Designing an antibody Fv against a Methylobacterium DUF1488 protein

This site asks an antibody to cover two kinds of surface at once: strands that offer small hydrophobic side chains beside an arginine, and loops rich in glycine and charged residues. A binder has to bury the greasy parts without stranding the polar groups around them. The target is a DUF1488 domain-containing protein from Methylobacterium, possibly a single domain of it. All structures and binding effects here are computed rather than measured, and may be mistaken.

Target sequence: MPLERYLDGGAHILPADDSLIRFAMTNGQRVIAVEVPVPVLRQQFGGGADLAPLELFARNQAVIEAAASQAYDRTETPNDLLDLGAEDFDTRPASAKL

Starting Fv: VH: QVQLVQSGAEVRKPGASTKVSCKASGYTFTDFYMHWVRQAPGQGLEWMGIIDPEDGETTYAQKLQGRVTMTRDTSTSTVYMELSSLRSEDTAVYYCARELEVLGIVLNVLAYWGQGTLVTVSS VL: QSVLTQPSSVSGTPGQRVTISCSGSSSDIEKKDINWYQQLPGTAPKLLIYGNSIRHSGVPDRFSGSKSGTSASLAISGLQSEDEADYYCAARDSSPYRTVFGGGTKLTVL

In silico complex, binder last:
């Protein structure tokens, strides 16, 4: 069952750690919390230091959700929490050799 | 097991206040938001508000603005709903209901309900 | 301020399938997840379905939910006399904390 958007499960910054964004997705049978570090989003999508983290997320939401869905397909998600890292956004094909 | 046990039925006169309690057990009280919902006799469900029991922050239904106050006591795992300036149309069963919430994400899903408290407002 | 509209009543006979609709006053329902509650006579409401189609723990699979376009539906297959109850849809209103309920649908099992 692929992960899809939960419309009402919008992103928020964790109160205890303002470098983390958490949002909800669903496979149609359960809800999974997805967590992504703000530095990973800035590295992956750019945006100036003045761009609010939730705005950076909103501008790239579809790509972030696709990365989450692919990560979910590749691994088990213990405690219904999926942690995204920079490696989950590396969809570029390997450079031509050499 | 999640349990929400509410205080007993009340009879109040118009202009008075009522304060209904909802004692939670079976889970970590501060981890989940609590809603209040009321139902007038023969009528549908009406959402009243929500409280974050960790910090006491609240959001109320617009039509109850200025008359409703929700509080909590973390030492007793209890949420309170107080409604002031009572009118006959405030006669209803009042429910507390715990948010489903997934790891700090509020979904507006009322997963577990108290048994209800009848508040009758009569002259 | 969002409004969720339900038929005031529906009926069915034991063993049949019934559906209860929930629609918004605008295109808002397309952008919201719909939840469903059952209220048996004299009891507190009980969560059946959330996120349009996710069954809450302990809810039989003969209860199902769906959303298409501007309408959501609760379906009850294999109808039983014990299913006679009021059913409410609900959604987030204008903010992530505010909730709105539909007017409710009385299901009668003939």

Binder residues carry HC or LC for the heavy or light chain and are numbered sequentially along each. Residues without a prefix belong to the target. At the outset, CDR-H3 lies across the strand residues R22, A24, V31 and A33, while the light chain meets the loops at Y6 to D8 and G28 to R30. Each step is compared with the parent sequence, the best design up to that point.

Step 1 is HC V102L + HC L103V, in CDR-H3. HC V102 rests on V31, while HC L103 lies against R22, A33 and L81 and hydrogen-bonds to R22 through its backbone. The variant is predicted to bind far less tightly than the parent sequence. The new leucine leaves V31 and only grazes R22, and the valine keeps just the backbone bond. Though LC Y50 picks up V31, the swap probably puts hydrophobic bulk in the wrong place.

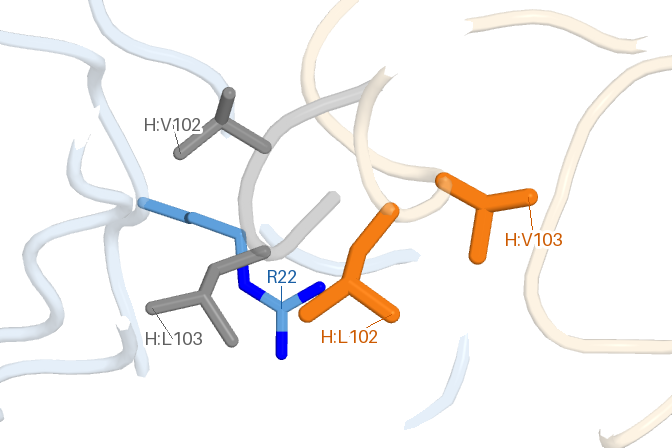
HC V102L + HC L103V near R22, with the old binder overlaid on the new pose, old side chains gray, new ones orange and target residues blue. The close-ups each come from a single predicted structure, whose polar contacts are dashed; the text follows the consensus of the predictions, so the two can differ.

Step 2 is HC L107I + LC D33G. HC L107 in CDR-H3 touches Y6 and V31. LC D33 in CDR-L1 lies along Y6, L7 and D8 and hydrogen-bonds to that loop's backbone, close to the like charge of D8. In the binder, this pair is predicted to weaken binding greatly. No reliable pose emerges, and either the altered branching or the lost aspartate bonds could be responsible.

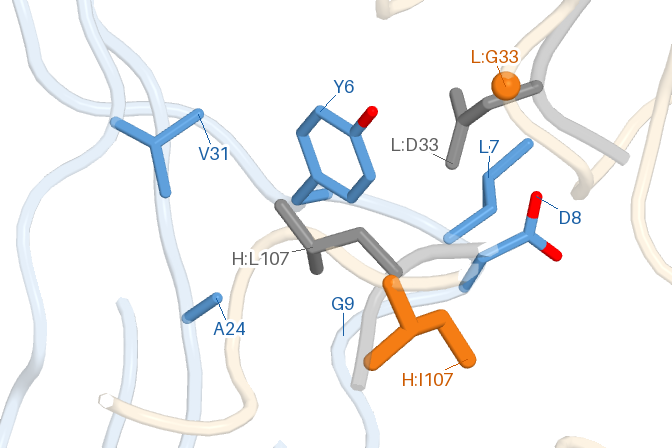
HC L107I + LC D33G on the parent pose, near Y6, L7, D8 and V31.

Step 3 is HC L103G + LC K32F, changing the leucine on R22, A33 and L81 and a CDR-L1 lysine that brushes L7 and D8. Prediction places the variant far below the parent sequence. Its position on the target is uncertain. Removing the leucine plausibly costs buried surface, but the phenylalanine may contribute too.

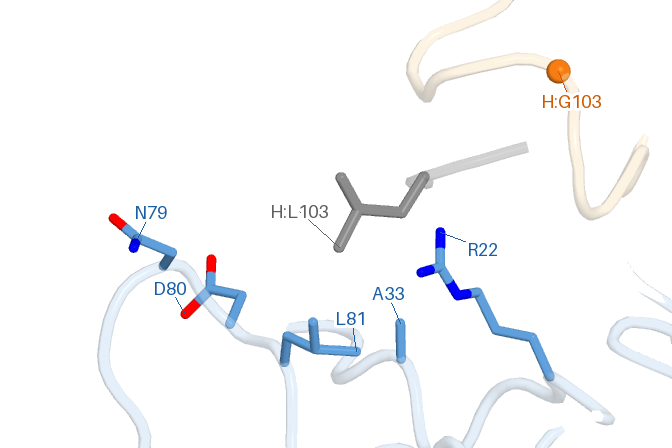
HC L103G on the parent pose, near R22, A33 and L81.

Step 4, HC L107G + LC D33E, returns to the leucine on Y6 and V31 and the aspartate beside D8. The pair is expected to weaken binding sharply. The complex cannot be modelled with confidence. Glycine removes a hydrophobic side chain, and glutamate keeps the negative charge while lengthening its reach, so either could hurt.

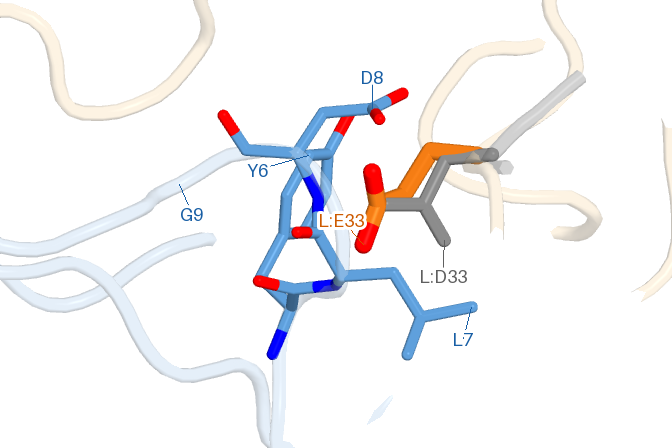
LC D33E on the parent pose, beside Y6, L7, D8 and G9.

Step 5 is LC I54F, at a CDR-L2 isoleucine that sits against G28, Q29 and R30. Here predicted binding worsens greatly. No dependable pose is found, which suggests that a rigid ring suits this loop poorly.

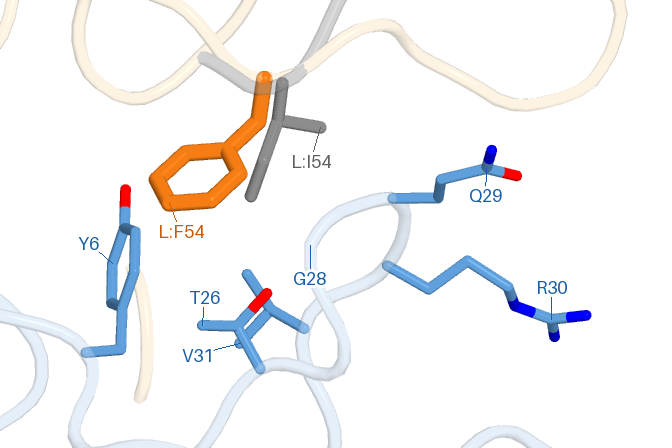
LC I54F beside G28, Q29 and R30.

Step 6 is HC G104D, at a CDR-H3 glycine just within reach of H12. Taken alone, it is predicted to bind less tightly than the parent sequence. The aspartate gains no firmer hold on H12. HC V106 reaches V31, but HC I105 loses H12, and both HC L107 and LC G51 lose Y6. Glycine probably allows a loop shape that a side chain disturbs.

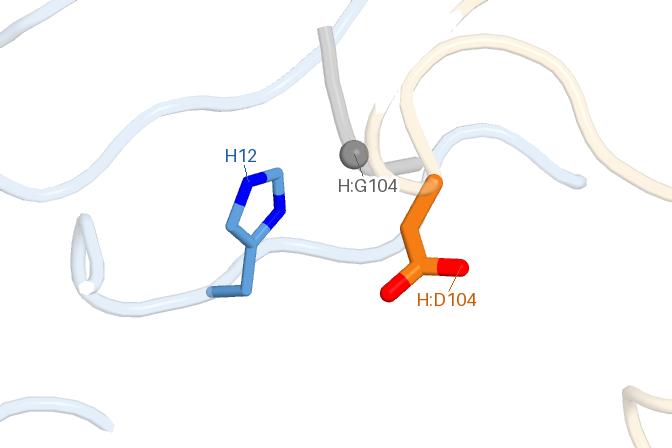
HC G104D near H12, with the old binder overlaid on the new pose.

Step 7 is LC D33N + LC R92S. The aspartate sits by D8, and the CDR-L3 arginine leans on D8 and hydrogen-bonds to its backbone. Together, these mutations are predicted to strengthen binding, and the variant becomes the parent sequence. LC N33 keeps Y6, L7 and the bond to the L7 backbone, while LC S92 makes no lasting contact. The LC S94 backbone now bonds to D8, and HC I105 adds G10, though HC L103 loses some contact with R22. Relief of charge repulsion is a tempting explanation, but LC D93 now approaches D8, and the two mutations cannot be separated here.

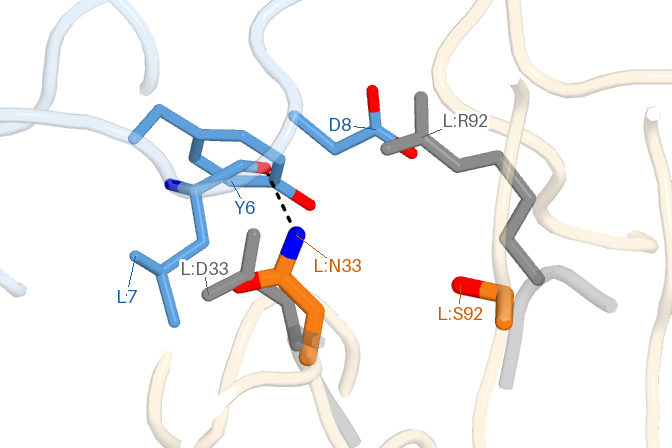
LC D33N + LC R92S beside Y6, L7 and D8.

Step 8 is HC V109L + LC K31E, at a CDR-H3 valine that skims Y6 and a CDR-L1 lysine that skims L7. The computed result places the variant above the parent sequence, and both mutations are kept. Neither new side chain grips the target, but HC L103 gains V31 and HC L107 gains G9 and A24. The benefit seems indirect, perhaps a better seating of CDR-H3.

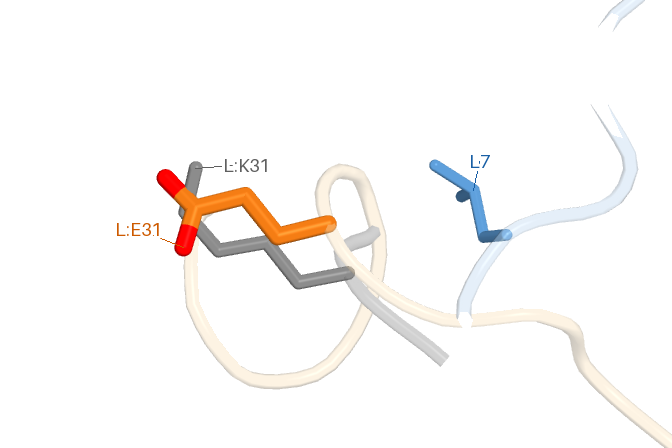
LC K31E near L7.

Step 9 is LC S92R, restoring arginine where serine now only grazes D8. It is predicted to weaken binding greatly. The arginine regains its old contacts and adds a salt bridge to D8, but CDR-H3 rearranges: HC V102 and HC L103 give up V31 to HC E101 and HC L107, and HC I105 loses G10. An exposed salt bridge may be too little to repay that shift. The result also suggests that serine contributes in step 7.

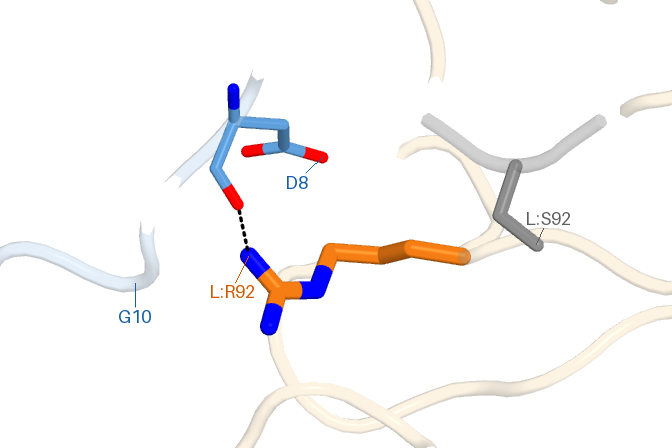
LC S92R beside D8 and G10.

Step 10 is HC V106H + LC N33W. The CDR-H3 valine brushes G10, and the asparagine touches Y6 and L7 and bonds to the L7 backbone. Modelled binding worsens by a wide margin. Tryptophan spreads over E4, Y6, L7 and T26 but drops the hydrogen bond, and histidine only skims L7. CDR-H3 regains contact at R22 while losing contacts with G9, G10 and V31. The extra bulk may displace more than it adds.

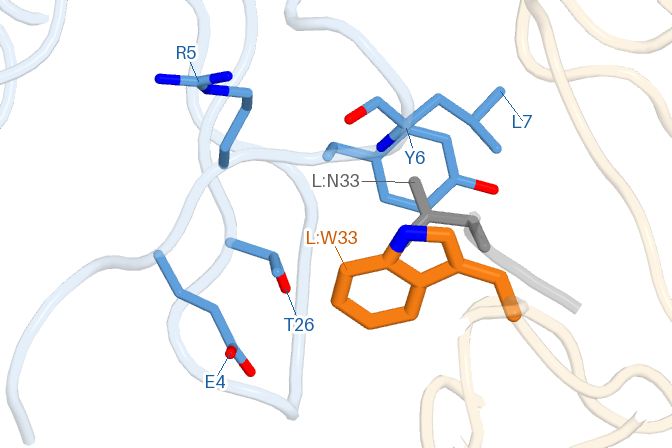
LC N33W among E4, Y6, L7 and T26.

Step 11 is LC K32F + LC I54M, at the lysine near L7 and the isoleucine on Q29 and R30. This variant is expected to bind much less tightly than the parent sequence. Methionine adds Y6 and V31, phenylalanine stays peripheral, and HC L107 loses A24. These contacts do not explain so large a drop.

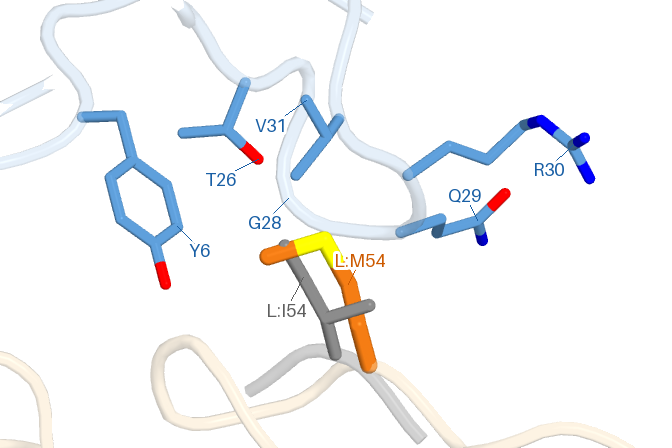
LC I54M among Y6, Q29, R30 and V31.

Step 12 is LC I54H + LC S95Y, changing that same isoleucine and a CDR-L3 serine at the edge of D8. In the binder, the pair is expected to weaken binding severely. The pose is unresolved. A ring at LC 54 may again fit badly, although the tyrosine could share the blame.

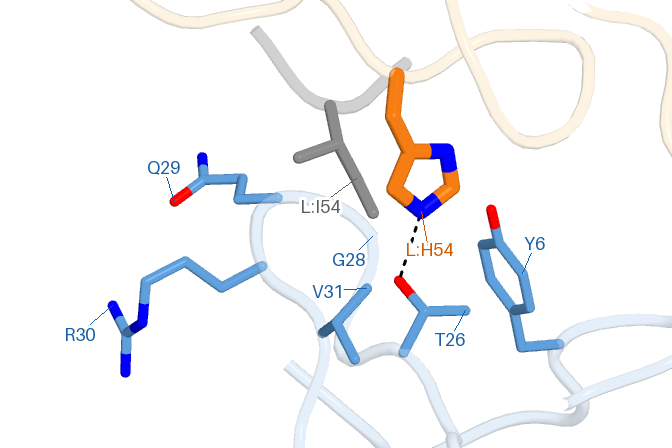
LC I54H beside G28, Q29 and R30.

Step 13 is HC L103I + LC N33A. The leucine now covers V31 and A33, with its backbone bonded to R22, and the asparagine holds Y6 and L7. Prediction puts the variant far below the parent sequence. No trustworthy complex results. Isoleucine branches closer to the backbone and alanine has no side-chain hydrogen bond to offer, so either could unseat the binder.

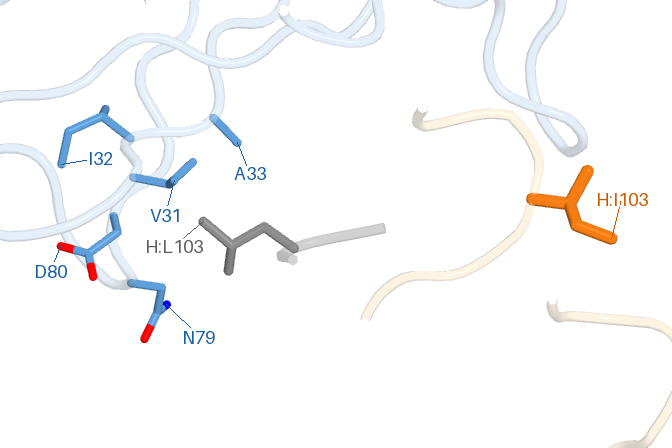
HC L103I on the parent pose, near V31, A33 and D80.

Step 14 is HC I105Q, at the CDR-H3 residue nestled among G10, H12, R22, F23, A24 and A33. It is predicted to weaken binding greatly. The model finds no convincing pose, probably because an amide in this largely nonpolar spot would shed water without gaining good partners.

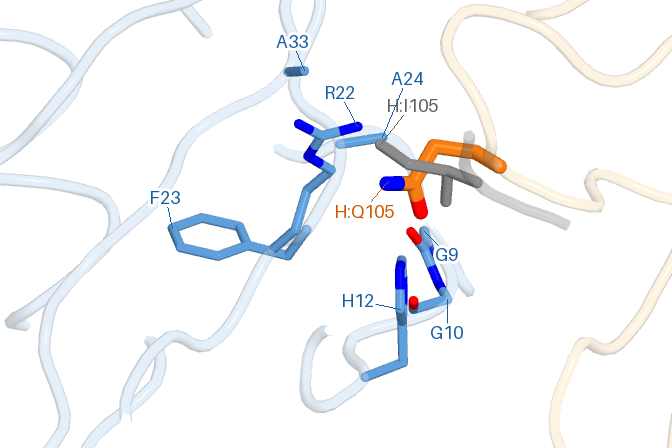
HC I105Q among H12, R22, F23, A24 and A33.

Step 15 is HC M34I, at a CDR-H1 residue with no sustained target contact. Predicted binding holds about level, and the parent sequence stays. Isoleucine also keeps clear of the target, consistent with a conservative exchange away from the interface.

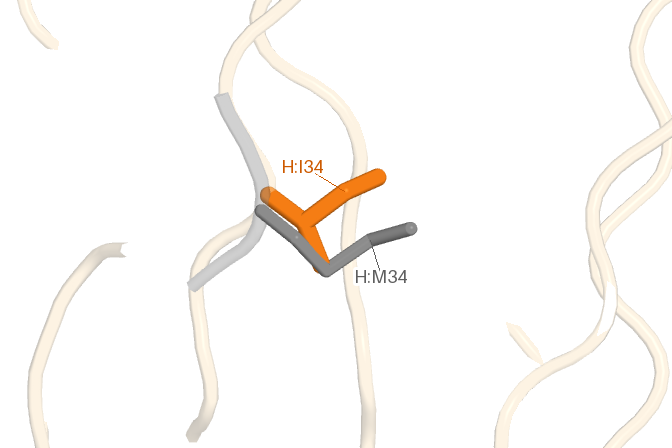
HC M34I, with no target residue close enough to show.

Step 16 is HC E99R, at a CDR-H3 glutamate that makes no regular contact with the target. Taken alone, it is predicted to bind more tightly than the parent sequence, and it is carried forward. Arginine also stays off the target. HC L103 gains D80, LC Y50 gains V31, and LC S94 settles against D8 as LC D93 moves away from it, while HC L107 loses G9 and A24. The charge reversal may reshape the loop or suit this acidic target, but no direct contact explains the gain.

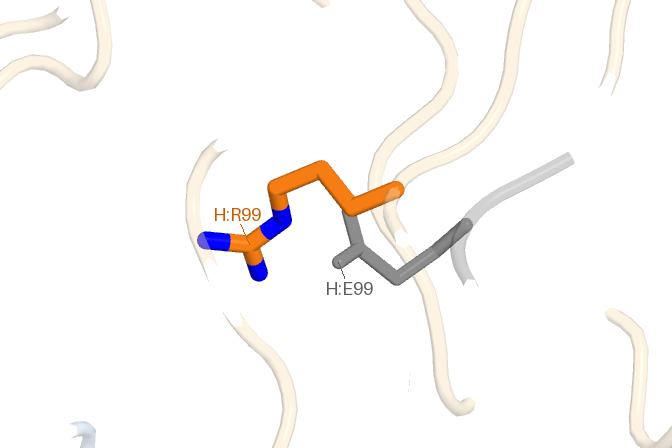
HC E99R, with no target residue close enough to show.

Step 17 is HC G104K + LC N33G. The glycine backbone now hydrogen-bonds to H12, and the asparagine still bonds to L7. This pair in the binder is predicted to weaken binding greatly. The pose becomes uncertain, plausibly through crowding at HC 104, loss of the amide at LC 33, or both.

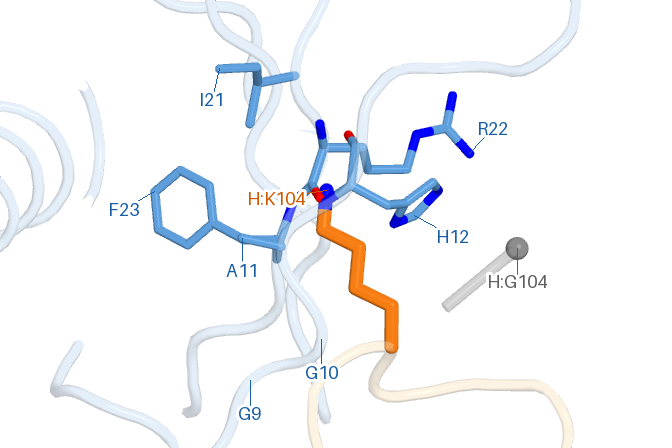
HC G104K on the parent pose, near G10, H12 and R22.

The best design overall comes from step 16 and carries HC E99R + HC V109L + LC K31E + LC D33N + LC R92S. It is predicted to bind far better than the starting Fv, with a confidently modelled interface.

Final Fv: VH: QVQLVQSGAEVRKPGASTKVSCKASGYTFTDFYMHWVRQAPGQGLEWMGIIDPEDGETTYAQKLQGRVTMTRDTSTSTVYMELSSLRSEDTAVYYCARRLEVLGIVLNLLAYWGQGTLVTVSS VL: QSVLTQPSSVSGTPGQRVTISCSGSSSDIEEKNINWYQQLPGTAPKLLIYGNSIRHSGVPDRFSGSKSGTSASLAISGLQSEDEADYYCAASDSSPYRTVFGGGTKLTVL

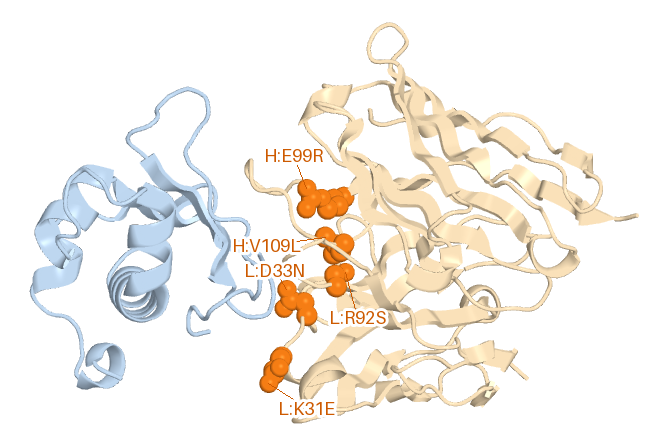
The final complex, with the target pale blue, the binder pale orange and side chains that differ from the start as orange spheres.

For this target, the predictions favor an aliphatic CDR-H3 tip spread over the strands. HC I105 is the best-supported anchor, reaching from G10 and H12 to A24 and A33. Around it, HC V102 covers V31, HC L103 covers V31, A33 and D80, and HC L107 meets Y6, although these three are only ever changed in pairs. Glycine is preferred at HC 104, where the backbone bonds to H12, alongside the HC L103 backbone bond to R22.

On the light chain, the predictions favor compact, neutral polar residues along Y6 to D8: asparagine at LC 33, serine at LC 92, and LC S94 against D8. Isoleucine is the preferred residue tested at LC 54, against Y6, Q29 and R30, with LC Y50 on Y6 and V31 and LC S53 bonded to the G28 backbone. They disfavor glutamine at HC 105, a charged side chain at HC 104, rings at LC 54 and arginine at LC 92, even with its salt bridge. Added contacts alone are a poor guide here, and positions just outside the interface, such as HC 99 with arginine, look more promising than changes to the hydrophobic anchors.